The target is an acyl-CoA thioester hydrolase from Kurthia.

Target sequence: MLPAYIEDVQTWLADFYYFEDIKVRFCETDLFGHMNNTVPFIYFEQVRTAYMENSGLMAQELEPGVFGVPVMANLHCDYVQQAYYNDVLKVGVKIARIGRSSIDMHYVALKGQEIIFTGTSTVVQMNKNTGKSIAFNNEQLESLTGTVK

Starting minibinder sequence: MSERPREILERIIAVMQRAADAHGYTMVVVSIRDDDEGFYSLSLAFRNDDDVFSVYFYLRDEGDDIEVFVLANASPDFADLIAAARELARELNA

Backbone model:
Amino acid sequence: MLPAYIEDVQTWLADFYYFEDIKVRFCETDLFGHMNNTVPFIYFEQVRTAYMENSGLMAQELEPGVFGVPVMANLHCDYVQQAYYNDVLKVGVKIARIGRSSIDMHYVALKGQEIIFTGTSTVVQMNKNTGKSIAFNNEQLESLTGTVK
Amino acid sequence: MSERPREILERIIAVMQRAADAHGYTMVVVSIRDDDEGFYSLSLAFRNDDDVFSVYFYLRDEGDDIEVFVLANASPDFADLIAAARELARELNA
């Protein structure tokens, strides 16, 4: 049974377009060759960071004196099947929802056509100095969505 | 939800429904969200016989202007719908 954030698996998977191939390393497995349960978070970080850099969501000065930083509010993994040493996984990331100052991201790891694990995270844009959230400006929303003026 | 964002969302739904009809897709409105403080989202799903595709619209209401943003992942089978959505956003932002 898939997690509640996946209402329809076909629709949910069709939205993923950014993937990285990641080969499960020996140091990422236990004595029985099973991938350690903390490893997916490392893979999520890898694909998330690349995605965010390409989408213009990074630590940056938004206005003079106002510096925004992306902060992880949560990070979650659901384990569907075991992964093993030398498996090559296609690890994907997508924006599931954009809020006023936050982004919900979803993740999938595929081996061939099979889902191995899934996950979610929430990123919030925070004022570096005050610790309060900052709404995305129009330029950021354009970059996050690919909207062209 | 105030009147102007609602009118824009209704127009988006109507235009995208016509685009879906013209290309033989079934369209469903998956969700409409009012996240308070002038931020709104609309999620649309499109289906043909074999595939499904989603397009998301986001509205930011700054009082005098409402800016429209479109999130649609690349899909060769739905390229005409993606183009229609992006053109509509450009028209609404003009």

Everything said here about structures and binding comes from computational prediction, not measurement.

## Variant 1

With the starting binder as the reference, what does E37Q+L71V do?

Prediction: The pair is strongly deleterious, and no reliable complex is modelled. In the reference, binder loop residue E37 forms a salt bridge with target R100, while L71, on strand 4, rests against target I95 and T145. Glutamine removes the charge and valine shortens the hydrophobic reach, so either could be responsible.

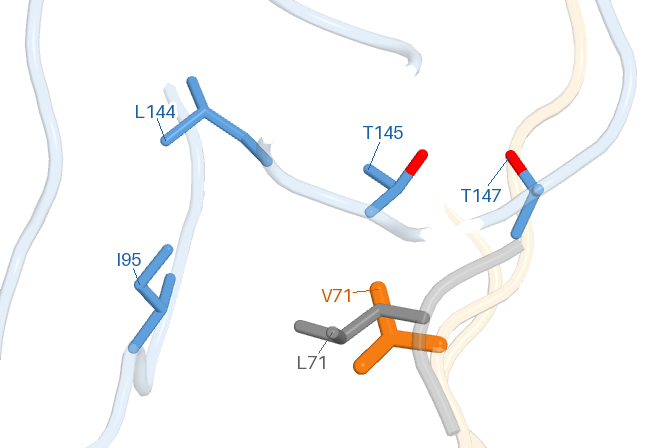
Binder change L71V near target I95, L144, T145 and T147, with the old side chain gray, the new one orange and target residues blue. Only one of the repeated predictions is pictured each time, with dashes for its possible hydrogen bonds; the discussion ignores those that don't recur across predictions.

## Variant 2

How does D35N+F69Y compare with the reference?

Prediction: It is computed to be unfavorable. Neutralizing binder loop residue D35 removes its salt bridge to target R97. On strand 4, Y69 keeps the phenylalanine's contacts with target L141, E142, T145 and T147 and hydrogen bonds to N138. Binder E67 also gains a salt bridge to target K149, but these additions apparently do not compensate.

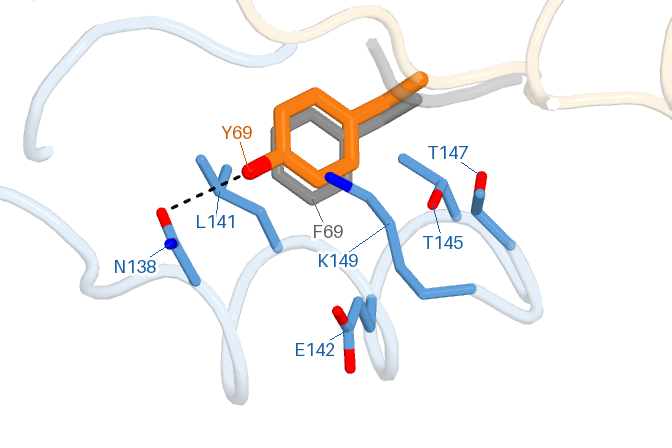
F69Y beside target N138, L141, E142, T145, T147 and K149.

## Variant 3

What follows from Y58M+E67Q?

Prediction: These changes impair binding, leaving the binder's placement uncertain. In the reference, Y58 on strand 3 lies against target I98 and hydrogen bonds to its backbone, a bond methionine cannot reproduce. Binder E67 only grazes target N138, making the tyrosine the likelier loss.

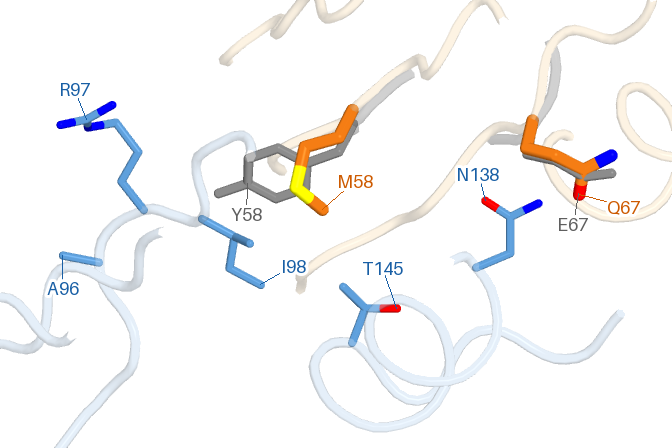
Y58M+E67Q with target A96, R97, I98, N138 and T145.

## Variant 4

Is R47E+R60E+L71W an improvement?

Prediction: The combination is deleterious and gives no dependable binding mode. Binder R47, on strand 2, is marginal in the reference, but R60 on strand 3 hydrogen bonds to target N138 and the F136 backbone and touches L141. Glutamate reverses both charges, and tryptophan may crowd the space by target I95 and T145. These effects cannot be separated.

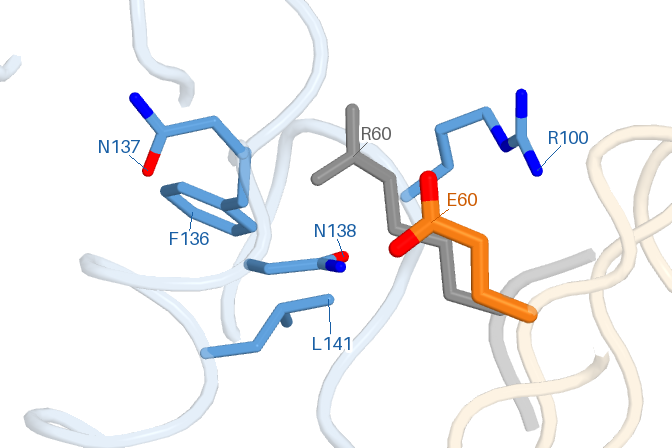
R60E near target R100, F136, N137, N138 and L141.

## Variant 5

How does the binder fare with F39H+F69Y?

Prediction: The variant is computed to be unfavorable. Binder F39, on strand 2, covers target I98, G99, R100 and L141, whereas the more polar histidine retains only R100. Y69 again hydrogen bonds to target N138 but loses E142 and T147, and binder S54 now meets target D15. Reduced nonpolar coverage is a plausible cause.

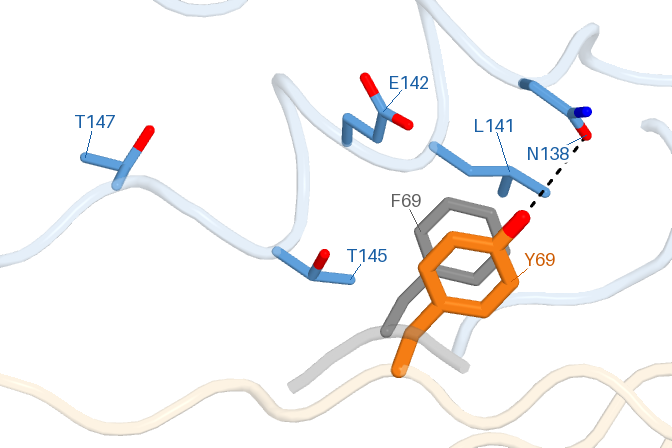
F69Y among target N138, L141, E142, T145 and T147.

## Variant 6

What is the effect of V52S+N73H?

Prediction: It is neutral, and the reference stays. On binder strand 3, serine gives up valine's contact with target Q10 but gains a hydrogen bond to T11. In the loop after strand 4, H73 remains against target D15 and Y17 without asparagine's bond to the D15 backbone. Gains and losses may cancel.

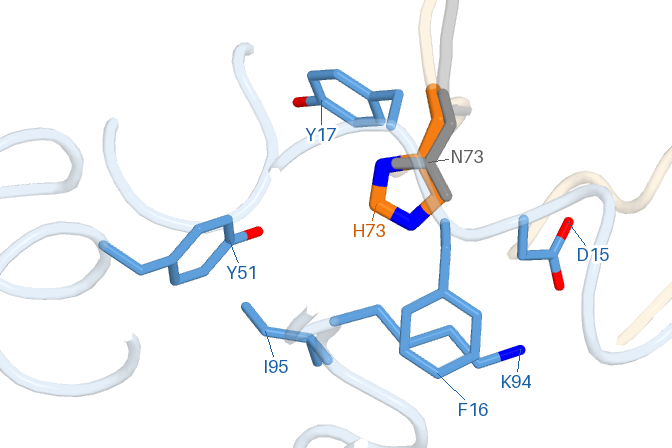
N73H with target D15, F16, Y17, Y51, K94 and I95.

## Variant 7

What happens with S54N+R60D, both on strand 3?

Prediction: Binding is greatly impaired, with no trustworthy arrangement of the complex. Binder S54 only skirts target T11 and D15 in the reference. Aspartate at 60 is probably too short to replace arginine's contacts and puts a charge near hydrophobic target L141. Both variants with an acid here fare poorly, though neither isolates it.

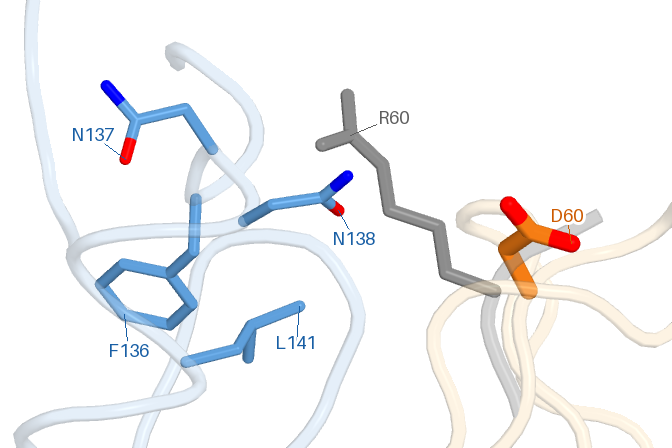
R60D, overlaid on the reference pose, with target F136, N137, N138 and L141.

## Variant 8

Does D50Q+L71V help or hurt?

Prediction: It is strongly deleterious, and the complex is again unresolved. Binder loop residue D50 bonds to target Q10 through its backbone, which glutamine could in principle preserve. Suspicion therefore falls on L71V, shared with variant 1: a short, branched side chain may not reach target I95 and T145.

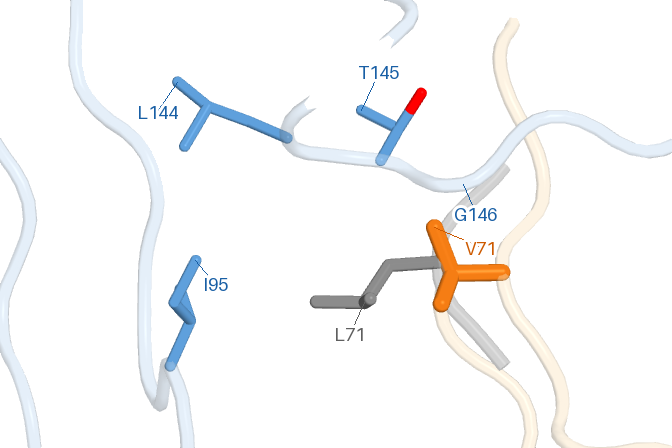
L71V facing target I95, L144, T145 and G146.

## Variant 9

What results from S54T+Y56H, neighbors on strand 3?

Prediction: The pair is beneficial and becomes the reference. Like the serine before it, binder T54 only brushes target T11 and D15. H56 loses tyrosine's hydrogen bond to target D15 and sits loosely near D15 and A96. The contacts do not explain the gain, although threonine generally suits β-strands.

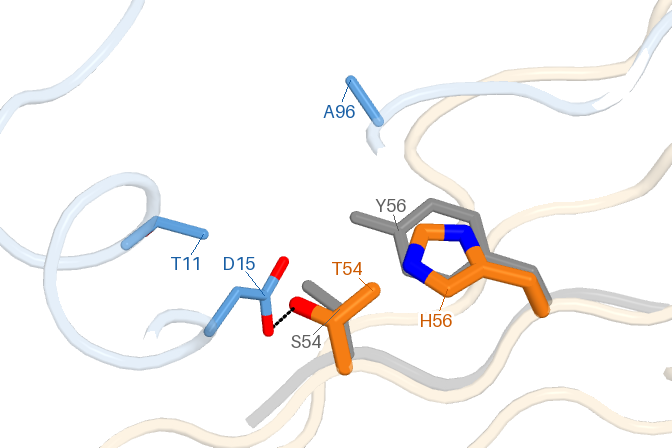
Y56H+S54T opposite target T11, D15 and A96.

## Variant 10

How does E37R+F69A perform against this new reference?

Prediction: It is computed to be highly unfavorable, with no credible docked structure. Arginine at binder position 37 replaces an attraction to target R100 with a likely repulsion. Alanine at 69 removes the ring spanning target N138, L141, E142, T145 and T147. Either could undermine the interface.

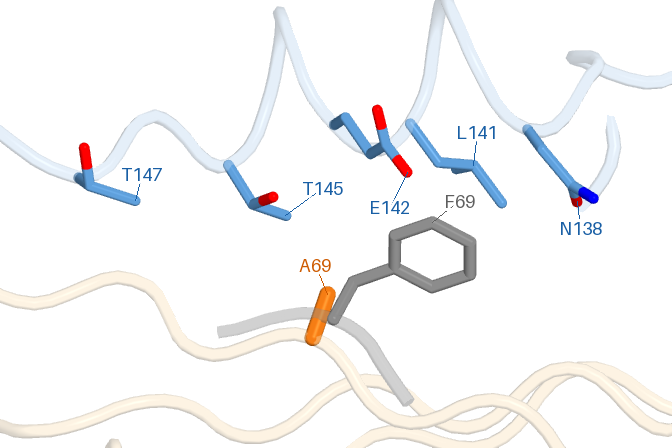
F69A with target N138, L141, E142, T145 and T147.

## Variant 11

What does D35F+L71S do to binding?

Prediction: It impairs binding severely, and the binder cannot be placed reliably. Phenylalanine cannot form binder D35's salt bridge with target R97. Serine is small and polar where L71 offers a hydrophobic surface to target I95 and T145, echoing the poor results with valine.

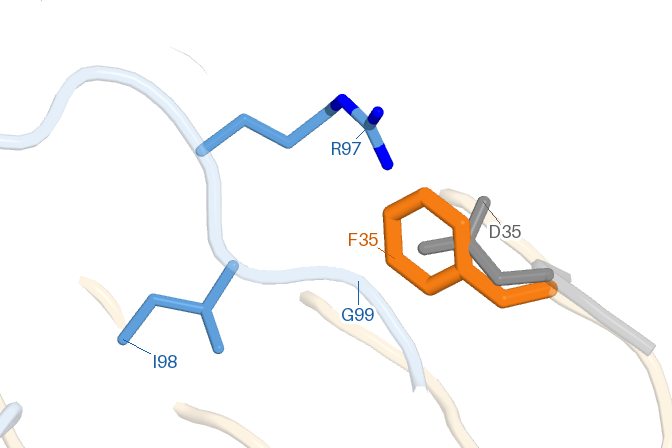
D35F beside target R97, I98 and G99.

## Variant 12

Where does F39H+V68A stand?

Prediction: The changes are strongly deleterious and yield no well-defined complex. Histidine again replaces the binder ring covering target I98, G99, R100 and L141. Binder V68, on strand 4, has only slight contact with target T147, so any harm from alanine may come through a less stable sheet.

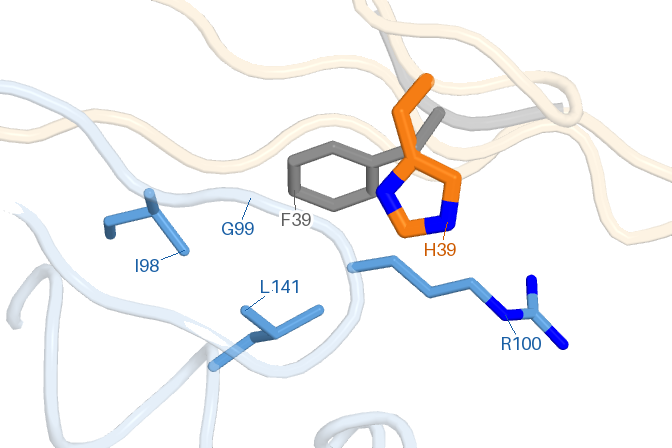
F39H near target I98, G99, R100 and L141.

## Variant 13

What is the outcome of F39L+R60L+F69Y?

Prediction: The trio improves binding and is carried forward. Binder L39 touches only target G99 and R100, but L60 now lies against R100 and L141, giving up arginine's hydrogen bonds to F136 and N138. Y69 bonds to N138 while keeping the ring's other contacts. Elsewhere, binder H56 gains a hydrogen bond to target D15, and binder E37 loses its salt bridge to R100.

The leucines may share the nonpolar patch while tyrosine takes over at N138. F69Y also appears in two unfavorable variants, so it cannot claim the credit alone.

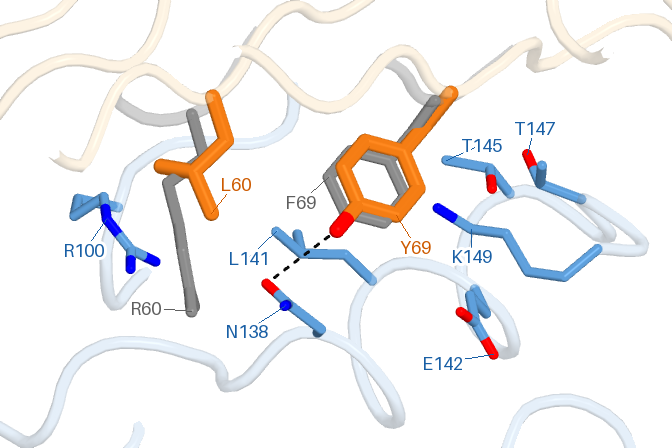
F69Y+R60L with target R100, N138, L141, E142, T145, T147 and K149.

## Variant 14

How does V28T+N73H compare?

Prediction: It is computed to be favorable and becomes the reference. Binder position 28, on strand 1, makes no lasting contact with the target as either residue. H73 stays against target Y17 but loses asparagine's bond to the D15 backbone. These contacts leave the gain unexplained, and N73H was also part of neutral variant 6.

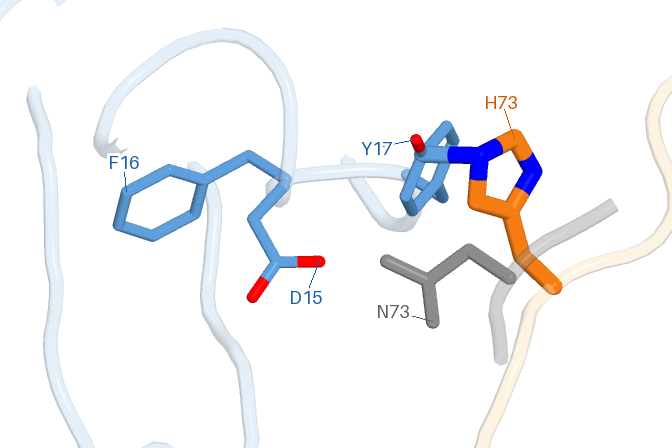
N73H next to target D15, F16 and Y17.

## Variant 15

What comes of R33E+L71Q?

Prediction: The pair is neutral and is not kept. On binder strand 1, E33 removes a positive charge near target R97 but hardly engages it, and binder D35 loses its bridge to R97. Q71 keeps target T145 but not I95. Binder Y58 gains T145, while binder L60 loses L141. Relief of repulsion may offset the losses.

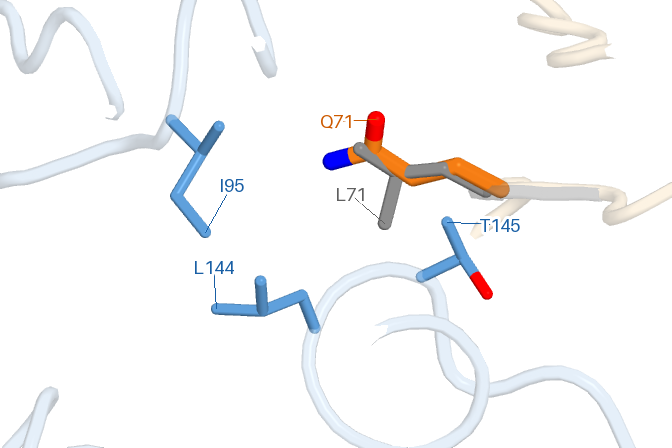
L71Q with target I95, L144 and T145.

## Variant 16

What effect does E37D+L71M have?

Prediction: The changes are beneficial and give a new reference. Binder D37 preserves the negative charge and the contact with target R100. M71 touches target T145 but no longer I95, and binder R47 loses a hydrogen bond to target Q10. No added contact accounts for the gain, though flexible methionine may fit more comfortably than leucine.

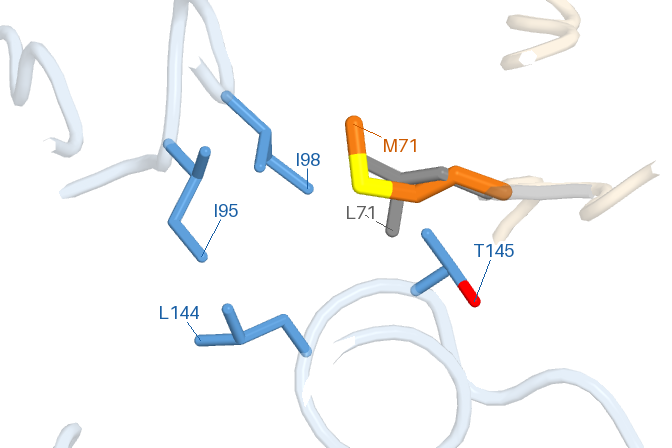
L71M facing target I95, I98, L144 and T145.

## Variant 17

Does E67D+A72I improve on the reference?

Prediction: It is computed to be unfavorable. On binder strand 4, D67 gains a hydrogen bond to target N138 and a salt bridge to K149, which glutamate only grazed. Binder loop residue 72 remains peripheral to target T145. Binder T54 gains a bond to target D15, but binder L60 loses L141. Added polar contacts thus do not guarantee improvement.

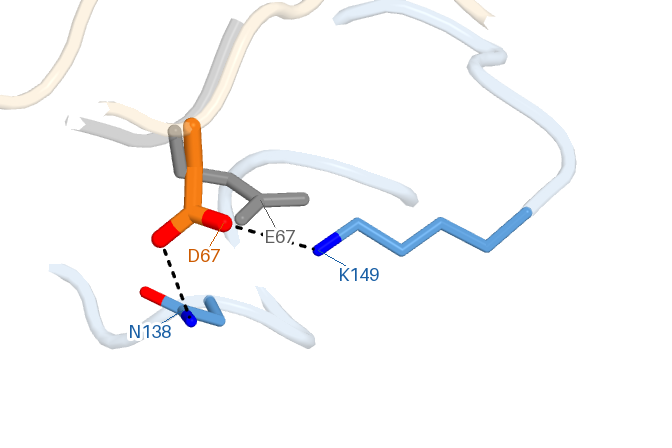
E67D with target N138 and K149.

## The best design

Variant 16 is the best overall, with a confidently modelled interface and far better predicted binding than the start. It carries V28T+E37D+F39L+S54T+Y56H+R60L+F69Y+L71M+N73H.

Final sequence: MSERPREILERIIAVMQRAADAHGYTMTVVSIRDDDDGLYSLSLAFRNDDDVFTVHFYLLDEGDDIEVYVMAHASPDFADLIAAARELARELNA

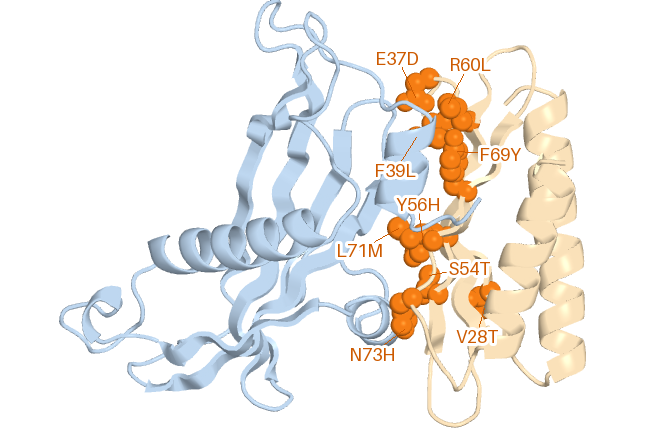
The final complex, with the target pale blue, the binder pale orange and side chains that differ from the start as orange spheres.

## What the predictions favor

Because every variant combines changes, preferences at single positions are inferences. The predictions favor a binder sheet that covers target I98 through R100 and the helix bearing L141 and T145. Leucines at binder positions 39 and 60 suit this surface, together with an aromatic ring at 69. Binder Y58 supplies both contact and a backbone hydrogen bond at target I98, and the backbone of binder V70 bonds to target T147. Position 71 appears to need reach and flexibility: methionine features in the best design, and leucine and glutamine are tolerated.

Around this center, the models favor acidic binder residues facing the target's arginines, with D35 at R97, and D37 and E62 at R100. At the other edge, binder H56 bonds to target D15, H73 lies against Y17, V52 meets Q10 and T11, and R47 engages D8 and T11.

The changes to avoid, judging from the unfavorable combinations, are removing the charge at binder position 35 or 37, histidine at 39, methionine at 58, an acid at 60, alanine at 69, and valine, serine or tryptophan at 71.